User: The target is glycine cleavage system protein H from Chloroflexota: MSNIQEFKIGADYYTIPADRFYGREDHMWALYDHATGNVTIGMDALGLAALGDLAYVSLQPVGTTVSRGETLGTLEAAKMTGDLTSPISGEIVERNDLTIRNPALVNEETYTNGWLVIIKPSDWESESKQLVSTDELPVWVESELTRYRQQGWID
The starting design is a 68-residue minibinder: MIPSFEEMIRYQLSKIPEGDIYKDVFREIADEYFEAMAAVDSEEAKSEIRQLFNRKFREAERKYGKGR

Predicted structure:
């Protein structure tokens, strides 16, 4: 199944792949790896558009246990500073050193090389039900794009 | 947990160095924004002002911005 979806608002296009789950408010994507049971985490295009270009990313060390909603790290971007919020609970088993050394990689390739951490989830079966699934994706993205534009977070 | 448009304006202004003409231009647009917001009551009107001024800020950045 094709997993690339583009959404338009105003003159802008947003790519939101349908092959992964999304945090409803944090706009962090979660890609489950059936072979390992681990979950790769990154930022979706809408969240990045609101932040602007990333200048700095700091991530919690490998071995850190986080609960859903807790910080994976911090960022500094053109429009704001803030926390990177985990959409799931688990242990950080890998950090992407490329994004730490070159935060622009997140803006440029967020769904591929711009991932942030890999988490060994503590309760994927239960917590994934709290995320936006493929079936919900078009409605959720359209609603979020509208809300973001109304708030001034995107054009 | 994204900050308000107003908080983002204040953050961005704080990042522009004193003495940069871009800061004077940005502040002037920001002052105009706050005056416009104070003149309206409905959330619809406020949303329209945010969208208009988001474009004004981006135009100013294109003309005067880029870490000088």
């Amino acid at each position: 199944m094709s997993n690339i979806q583009e959404f338009k608002i105003g003159a802008d296009y947003y790519t939101i792949p349908a092959d992964r789950f999304y945090g409803r408010e944090d706009h962090m994507w979660a890609l489950y790896d059936h072979a390992t049971g681990n979950v790769t985490i990154g930022m979706d295009a809408l969240g990045l558009a609101a932040l602007g270009d990333l200048a700095y990313v700091s991530l919690q060390p490998v071995g850190t246990t986080v609960s859903r909603g807790e910080t994976l790290g911090t960022l500094e971007a053109a429009k704001m500073t803030g926390d990177l919020t985990s959409p799931i609970s688990g242990e950080i088993v890998e950090r992407n050193d490329l994004t730490i050394r070159n935060p622009a990689l997140v803006n440029e390739e967020t769904y591929t090389n711009g991932w942030l951490v890999i988490i060994k989830p503590s309760d994927w079966e239960s917590e994934s039900k709290q995320l936006v699934s493929t079936d919900e994706l078009p409605v959720w993205v359209e609603s979020e794009l509208t809300r973001y534009r109304q708030q001034g977070w995107i054009d | 947990m994204i900050p308000s448009f107003e908080e983002m304006i204040r953050y961005q202004l704080s990042k522009i160095p004193e003495g940069d003409i871009y800061k004077d231009v940005f502040r002037e647009i920001a002052d105009e924004y706050f005056e416009a917001m104070a003149a309206v009551d409905s959330e619809e009107a406020k949303s329209e002002i945010r969208q208009l001024f988001n474009r004004k800020f981006r135009e100013a950045e294109r003309k005067y911005g880029k870490g000088r």
How does it sit?

Model: The binder's opening loop and helix 1 lie against target E76 to T81 and the area around W153. Helix 3 follows the target's tail, R149 to D155. All structures and outcomes here are computed by prediction, with no lab measurement. The best design so far serves as the template.

User: Binder F5 touches target G152, while binder R50 hydrogen-bonds to the Q150 backbone and touches Q151 and G152. Would F5->M + R50->I be a step backward?

Model: Yes, predicted binding worsens sharply, and no reliable complex emerges. Isoleucine cannot make that side-chain hydrogen bond, but either change could be responsible.

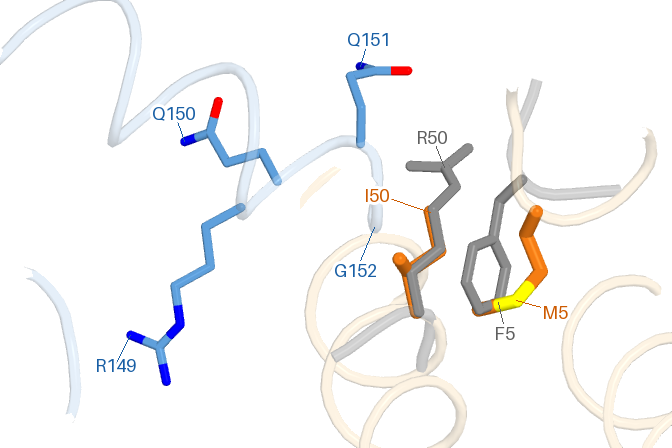
F5->M + R50->I overlaid on the template's pose by target R149 to G152, with old side chains gray, new ones orange and target residues blue. These views use one predicted model apiece and draw its polar contacts as dashes; the text goes by what most predictions agree on, which may be fewer bonds.

User: Binder Y11 hydrogen-bonds to the target's A77 backbone and lies against K79, M80 and T81. Is Y11->W an upgrade or a downgrade?

Model: A predicted downgrade. Tryptophan keeps the packing and reaches E76 but loses the hydrogen bond, suggesting that tyrosine's hydroxyl is useful.

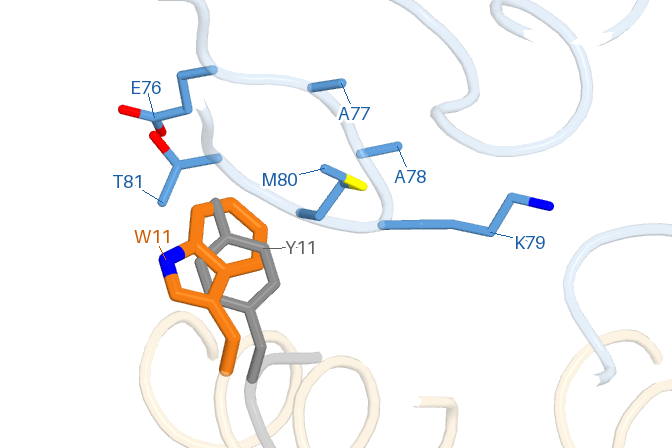
Y11->W beside target E76 to T81.

User: Binder S47 touches target Q150. Would S47->E be preferred over the template?

Model: No, the template is predicted to bind better. Glutamate still touches Q150, perhaps bringing charge close without a compensating partner.

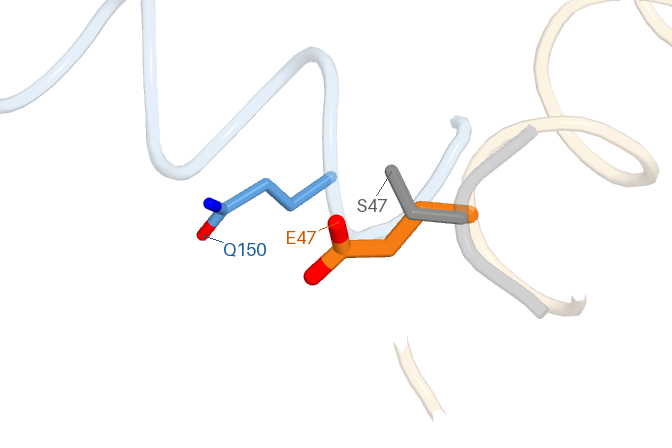
S47->E beside target Q150.

User: Binder I2 rests on target Y148 and W153. Would I2->M + S47->A, again changing Q150's neighbor, set things back?

Model: No, it is a predicted step forward and becomes the template. M2 meets target A50 and W153, and A47 still touches Q150. Flexible methionine may fit that hydrophobic patch better, and alanine favors helices, but their contributions cannot be separated.

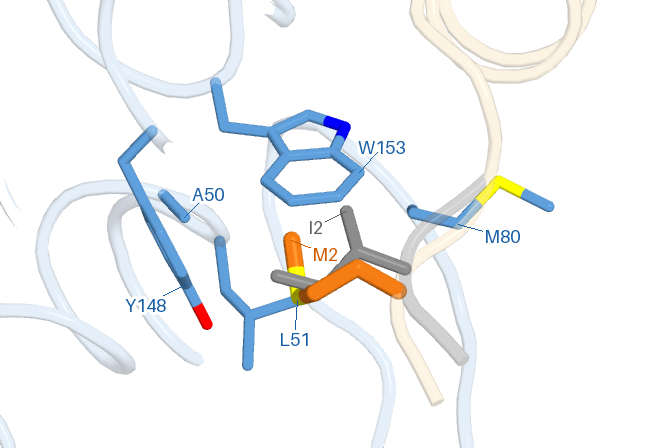
I2->M among target A50, L51, M80, Y148 and W153.

User: Binder M2 touches target A50 and W153, and binder M8 touches M80 and W153. Does M2->W + M8->L raise or lower binding?

Model: It lowers predicted binding greatly. W2 adds target G47, L51, M80 and a hydrogen bond to Y148, while L8 loses W153. That loss may matter, or the large ring may fit awkwardly despite its extra contacts.

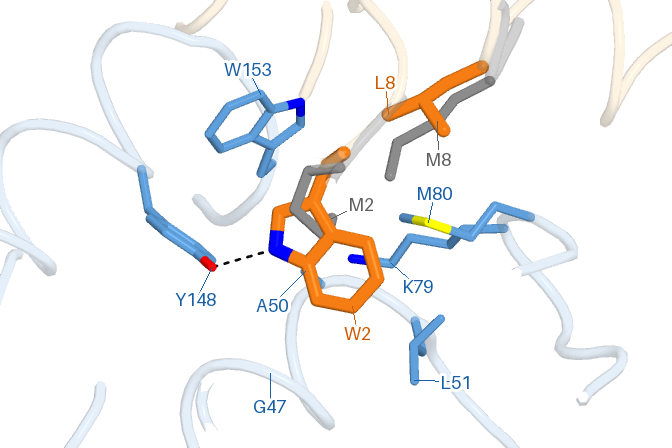
M2->W + M8->L near target A50, L51, M80, Y148 and W153.

User: Binder D24, in helix 2, has no lasting target contact. Would D24->A beat the template?

Model: No, neither is predicted to bind better. Alanine also stays clear of the target, which probably explains the tie. The template keeps D24.

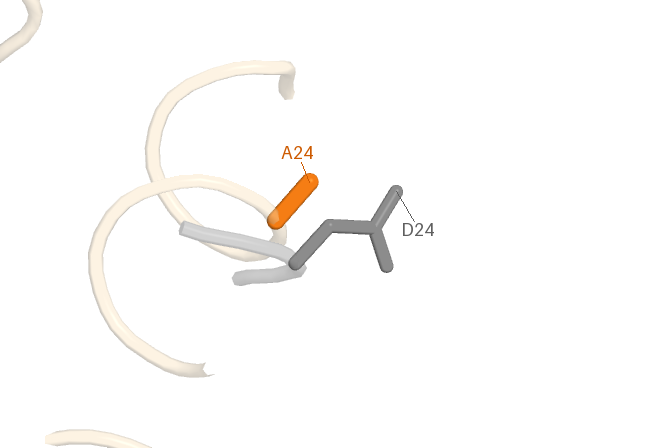
D24->A, with no target residue close enough to draw.

User: Binder S4 grazes target W153, and M8 rests on M80 and W153. Is S4->G + M8->R a step backward?

Model: Yes, a large one in the prediction. G4 loses contact. R8 hydrogen-bonds to the W153 backbone but leaves M80 and brings positive charge beside target K79. Repulsion is plausible, as is a loop loosened by glycine.

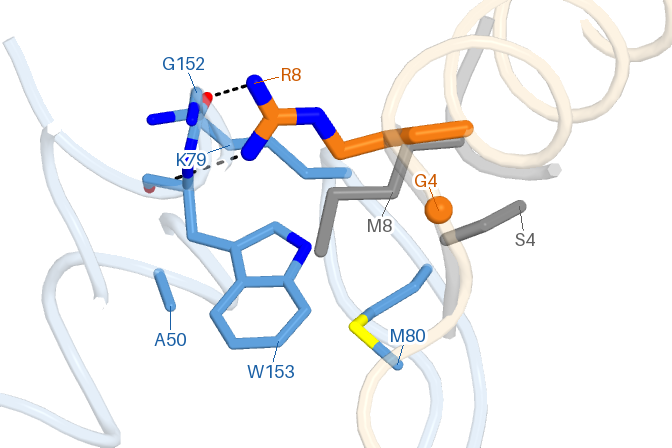
S4->G + M8->R near target A50, K79, M80, G152 and W153.

User: In this template, binder N54 hydrogen-bonds to the target's G152 backbone. Is N54->D an upgrade or a downgrade?

Model: A steep predicted downgrade, with no dependable pose. Aspartate cannot donate a hydrogen bond to a backbone carbonyl, and target D155 may repel it.

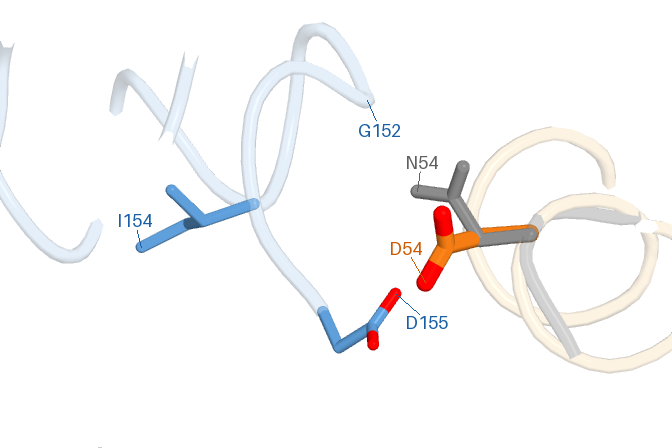
N54->D overlaid on the template's pose by target G152, I154 and D155.

User: At that same G152 contact, would N54->R be preferred?

Model: Yes, it is predicted to bind better and becomes the template. R54 hydrogen-bonds to the G152 and W153 backbones, touches I154 and forms a salt bridge with D155. These gains apparently outweigh its closeness to positive K79. Binder Q51 also gains hydrogen bonds to the target's R149 and I154 backbones, while Y11 loses its bond to A77.

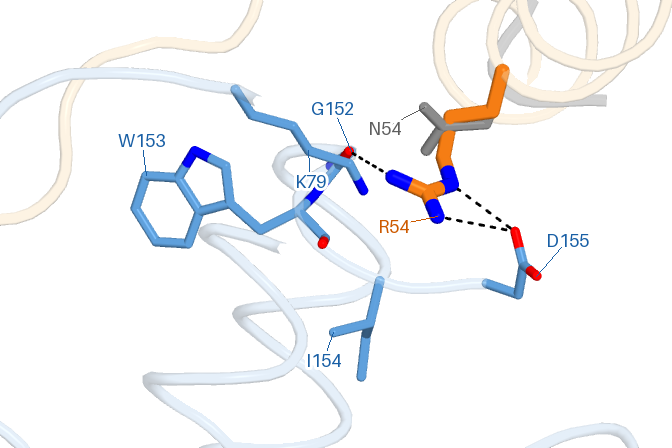
N54->R among target K79 and G152 to D155.

User: With R54 holding those backbones and D155, would R54->E be a setback?

Model: Yes, predicted binding falls steeply, and the placement becomes uncertain. Like aspartate, glutamate probably offers the wrong charge and no donor for this stretch.

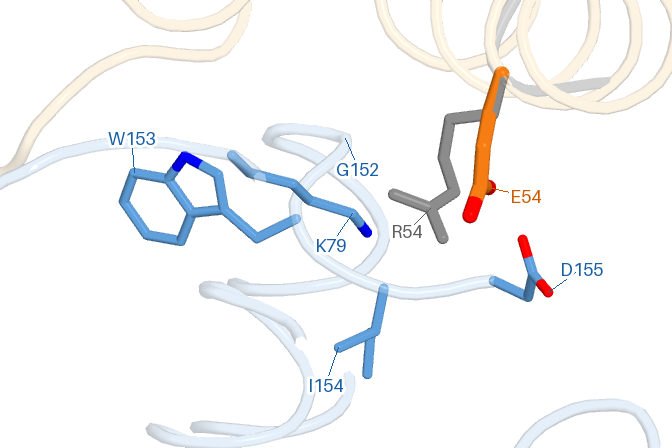
R54->E overlaid on the template's pose by target K79 and G152 to D155.

User: Binder E7 only brushes target M80. Is E7->I an upgrade or a downgrade?

Model: A large predicted downgrade, leaving no trustworthy complex. Such a faint contact does not explain it.

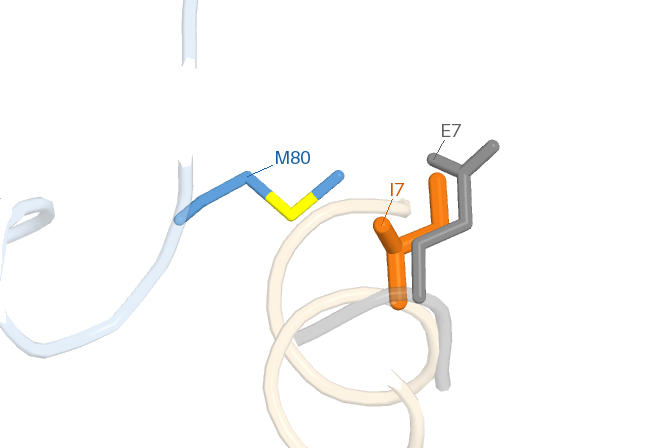
E7->I overlaid on the template's pose by target M80.

User: Binder Q12 lies against target K79. Would Q12->F be preferred?

Model: No, the prediction favors the template. Phenylalanine leaves K79 and just grazes A78, so flexible, polar glutamine may suit this loop better.

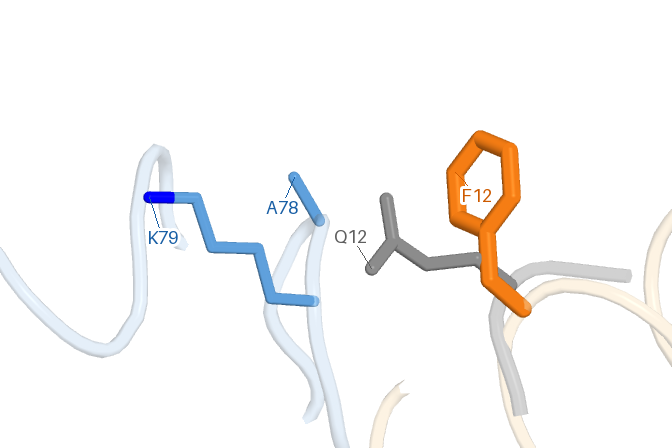
Q12->F beside target A78 and K79.

User: Binder P3 touches target M80 and hydrogen-bonds through its backbone to W153, while E7 skims M80. Would P3->M + E7->N lose ground?

Model: Yes, modelled binding worsens. M3 keeps proline's contacts and adds T81, but N7 loses touch. Binder M1 gains a backbone bond to target D83, while binder K15 loses its salt bridge to E76. Removing rigid proline may shift the arrangement, though neither change is isolated.

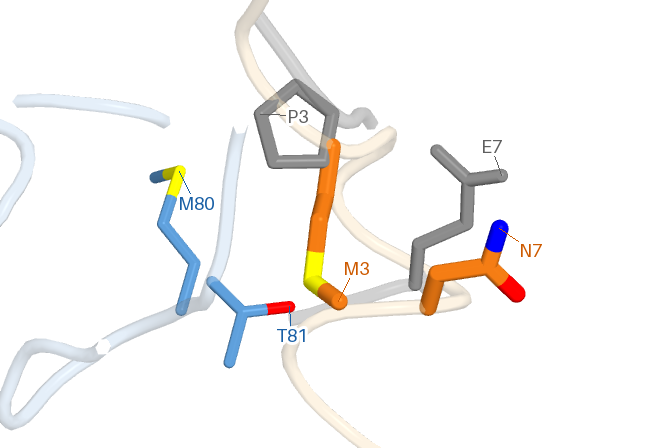
P3->M + E7->N beside target M80 and T81.

User: Binder F5 touches target G152, and Y11 now hydrogen-bonds to E76 while covering K79 to T81. Is F5->L + Y11->L an upgrade or a downgrade?

Model: A severe predicted downgrade, without a credible pose. Both aromatic rings and the hydroxyl disappear, and any of these could matter.

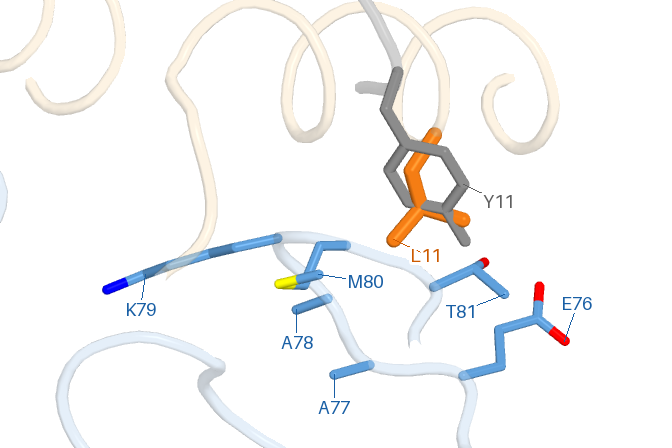
Y11->L beside target E76 to T81.

User: Binder Q12 meets target K79, and R50 holds the Q150 backbone beside Q151 and G152. Would Q12->K + R50->W be preferred?

Model: No, the template is expected to bind far better, and the variant finds no convincing position. Lysine may repel K79, or tryptophan may be unable to stand in for arginine's hydrogen bonding.

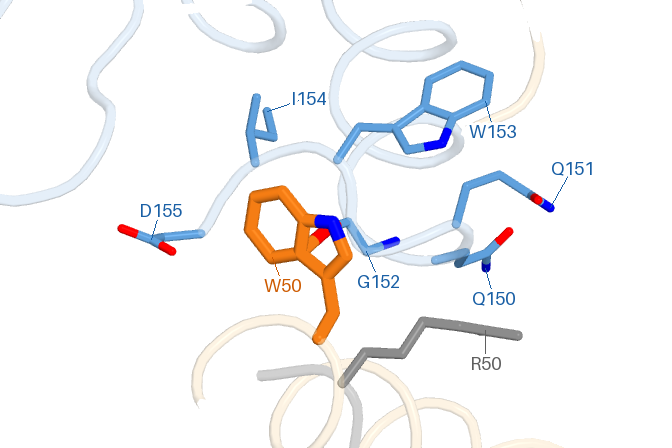
R50->W beside target Q150 to D155.

User: Binder E7 grazes target M80, and K15 pairs with E76. Is E7->R + K15->N a step backward?

Model: Yes, predicted binding drops a long way. R7 still grazes M80, N15 loses the salt bridge, and binder Y11 switches from E76 to the A77 backbone. Releasing E76 is a likely cost, though replacing E7 may also contribute.

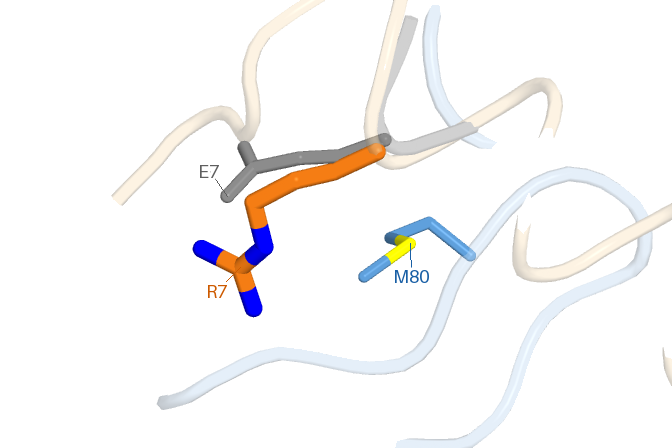
E7->R beside target M80.

User: Binder M8 now sits against target K79, M80 and W153, with Q12 also on K79. Does M8->Y + Q12->W help or hurt?

Model: It hurts badly in the prediction, and no clear binding mode appears. These bulky rings, a helical turn apart, may crowd the K79 loop.

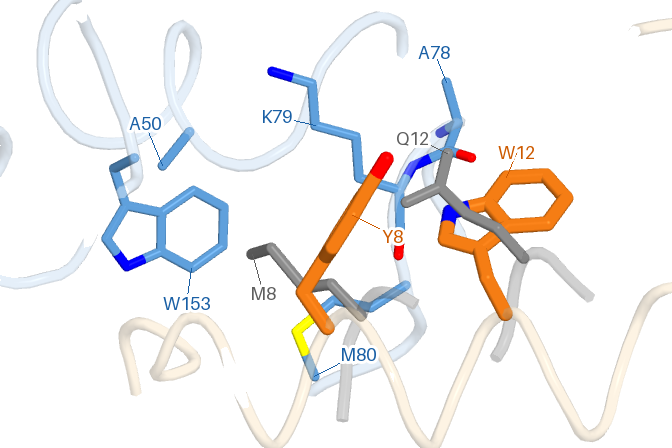
M8->Y + Q12->W near target A50, A78 to M80 and W153.

User: Binder Y11 hydrogen-bonds to target E76, while Q51 bonds to the R149 and I154 backbones and touches D155. Would Y11->F + Q51->R be preferred?

Model: No, the template is predicted to bind much better. F11 keeps its packing without the hydrogen bond. R51 loses its backbone bonds and puts positive charge beside R149. Either could explain the drop.

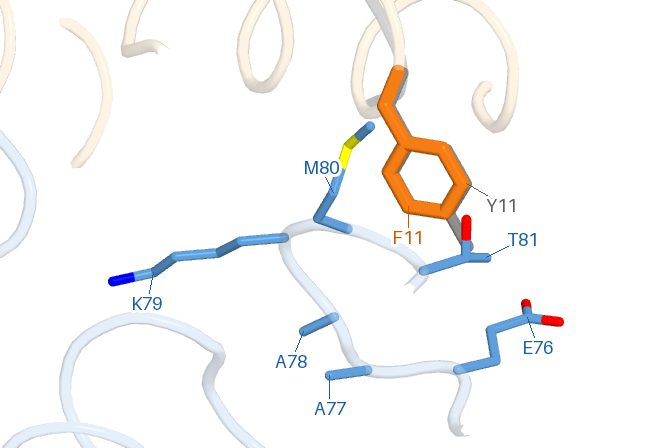
Y11->F beside target E76 to T81.

User: Binder F5 touches target G152, and A47 touches Q150. Would F5->Y + A47->L be a step backward?

Model: Yes, predicted binding worsens greatly, with no reliable docking. Both side chains grow, so crowding at either spot is possible.

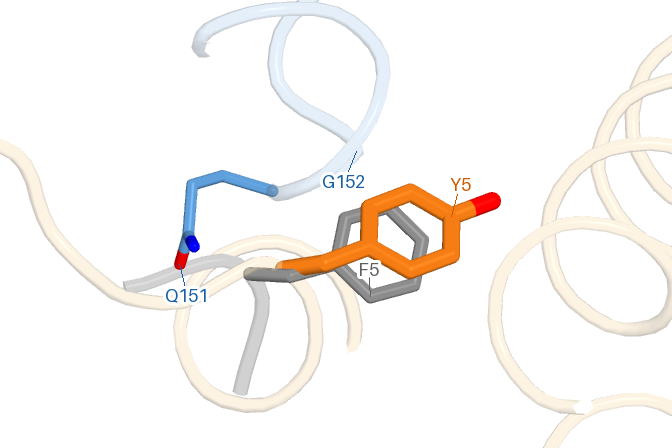
F5->Y beside target Q151 and G152.

User: Which design comes out best?

Model: The one carrying I2->M + S47->A + N54->R: MMPSFEEMIRYQLSKIPEGDIYKDVFREIADEYFEAMAAVDSEEAKAEIRQLFRRKFREAERKYGKGR
Its predicted interface is confident, and its computed binding is far better than the start's.

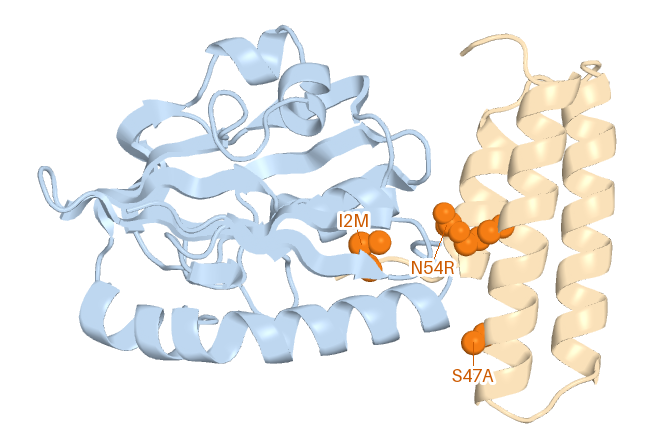
The whole final complex, with the target pale blue, the binder pale orange and side chains that differ from the start as orange spheres.

User: What does this target want from a binder?

Model: Along the target's tail, the predictions favor hydrogen-bond donors: binder R50 and Q51 for the exposed backbone, and R54 for both backbone and D155, which R58 also pairs with. Arginine at 54 is the one gain traced to a single change, and acids there fare very poorly.

Around target W153 and M80, they favor hydrophobic packing from binder M2, P3 and M8, with F5 against G152. Along target E76 to T81, they favor binder Y11 with its hydroxyl, polar Q12 beside K79, and positive K15 for E76. Position 47 seems best kept small, and E7 is worth retaining for reasons the contacts leave unclear.

The predictions argue against extra bulk at 2, 5, 8 and 12, and against new positive charge near K79 or R149 without an acidic partner. Much of that evidence comes from paired changes, so it is less certain for any one position.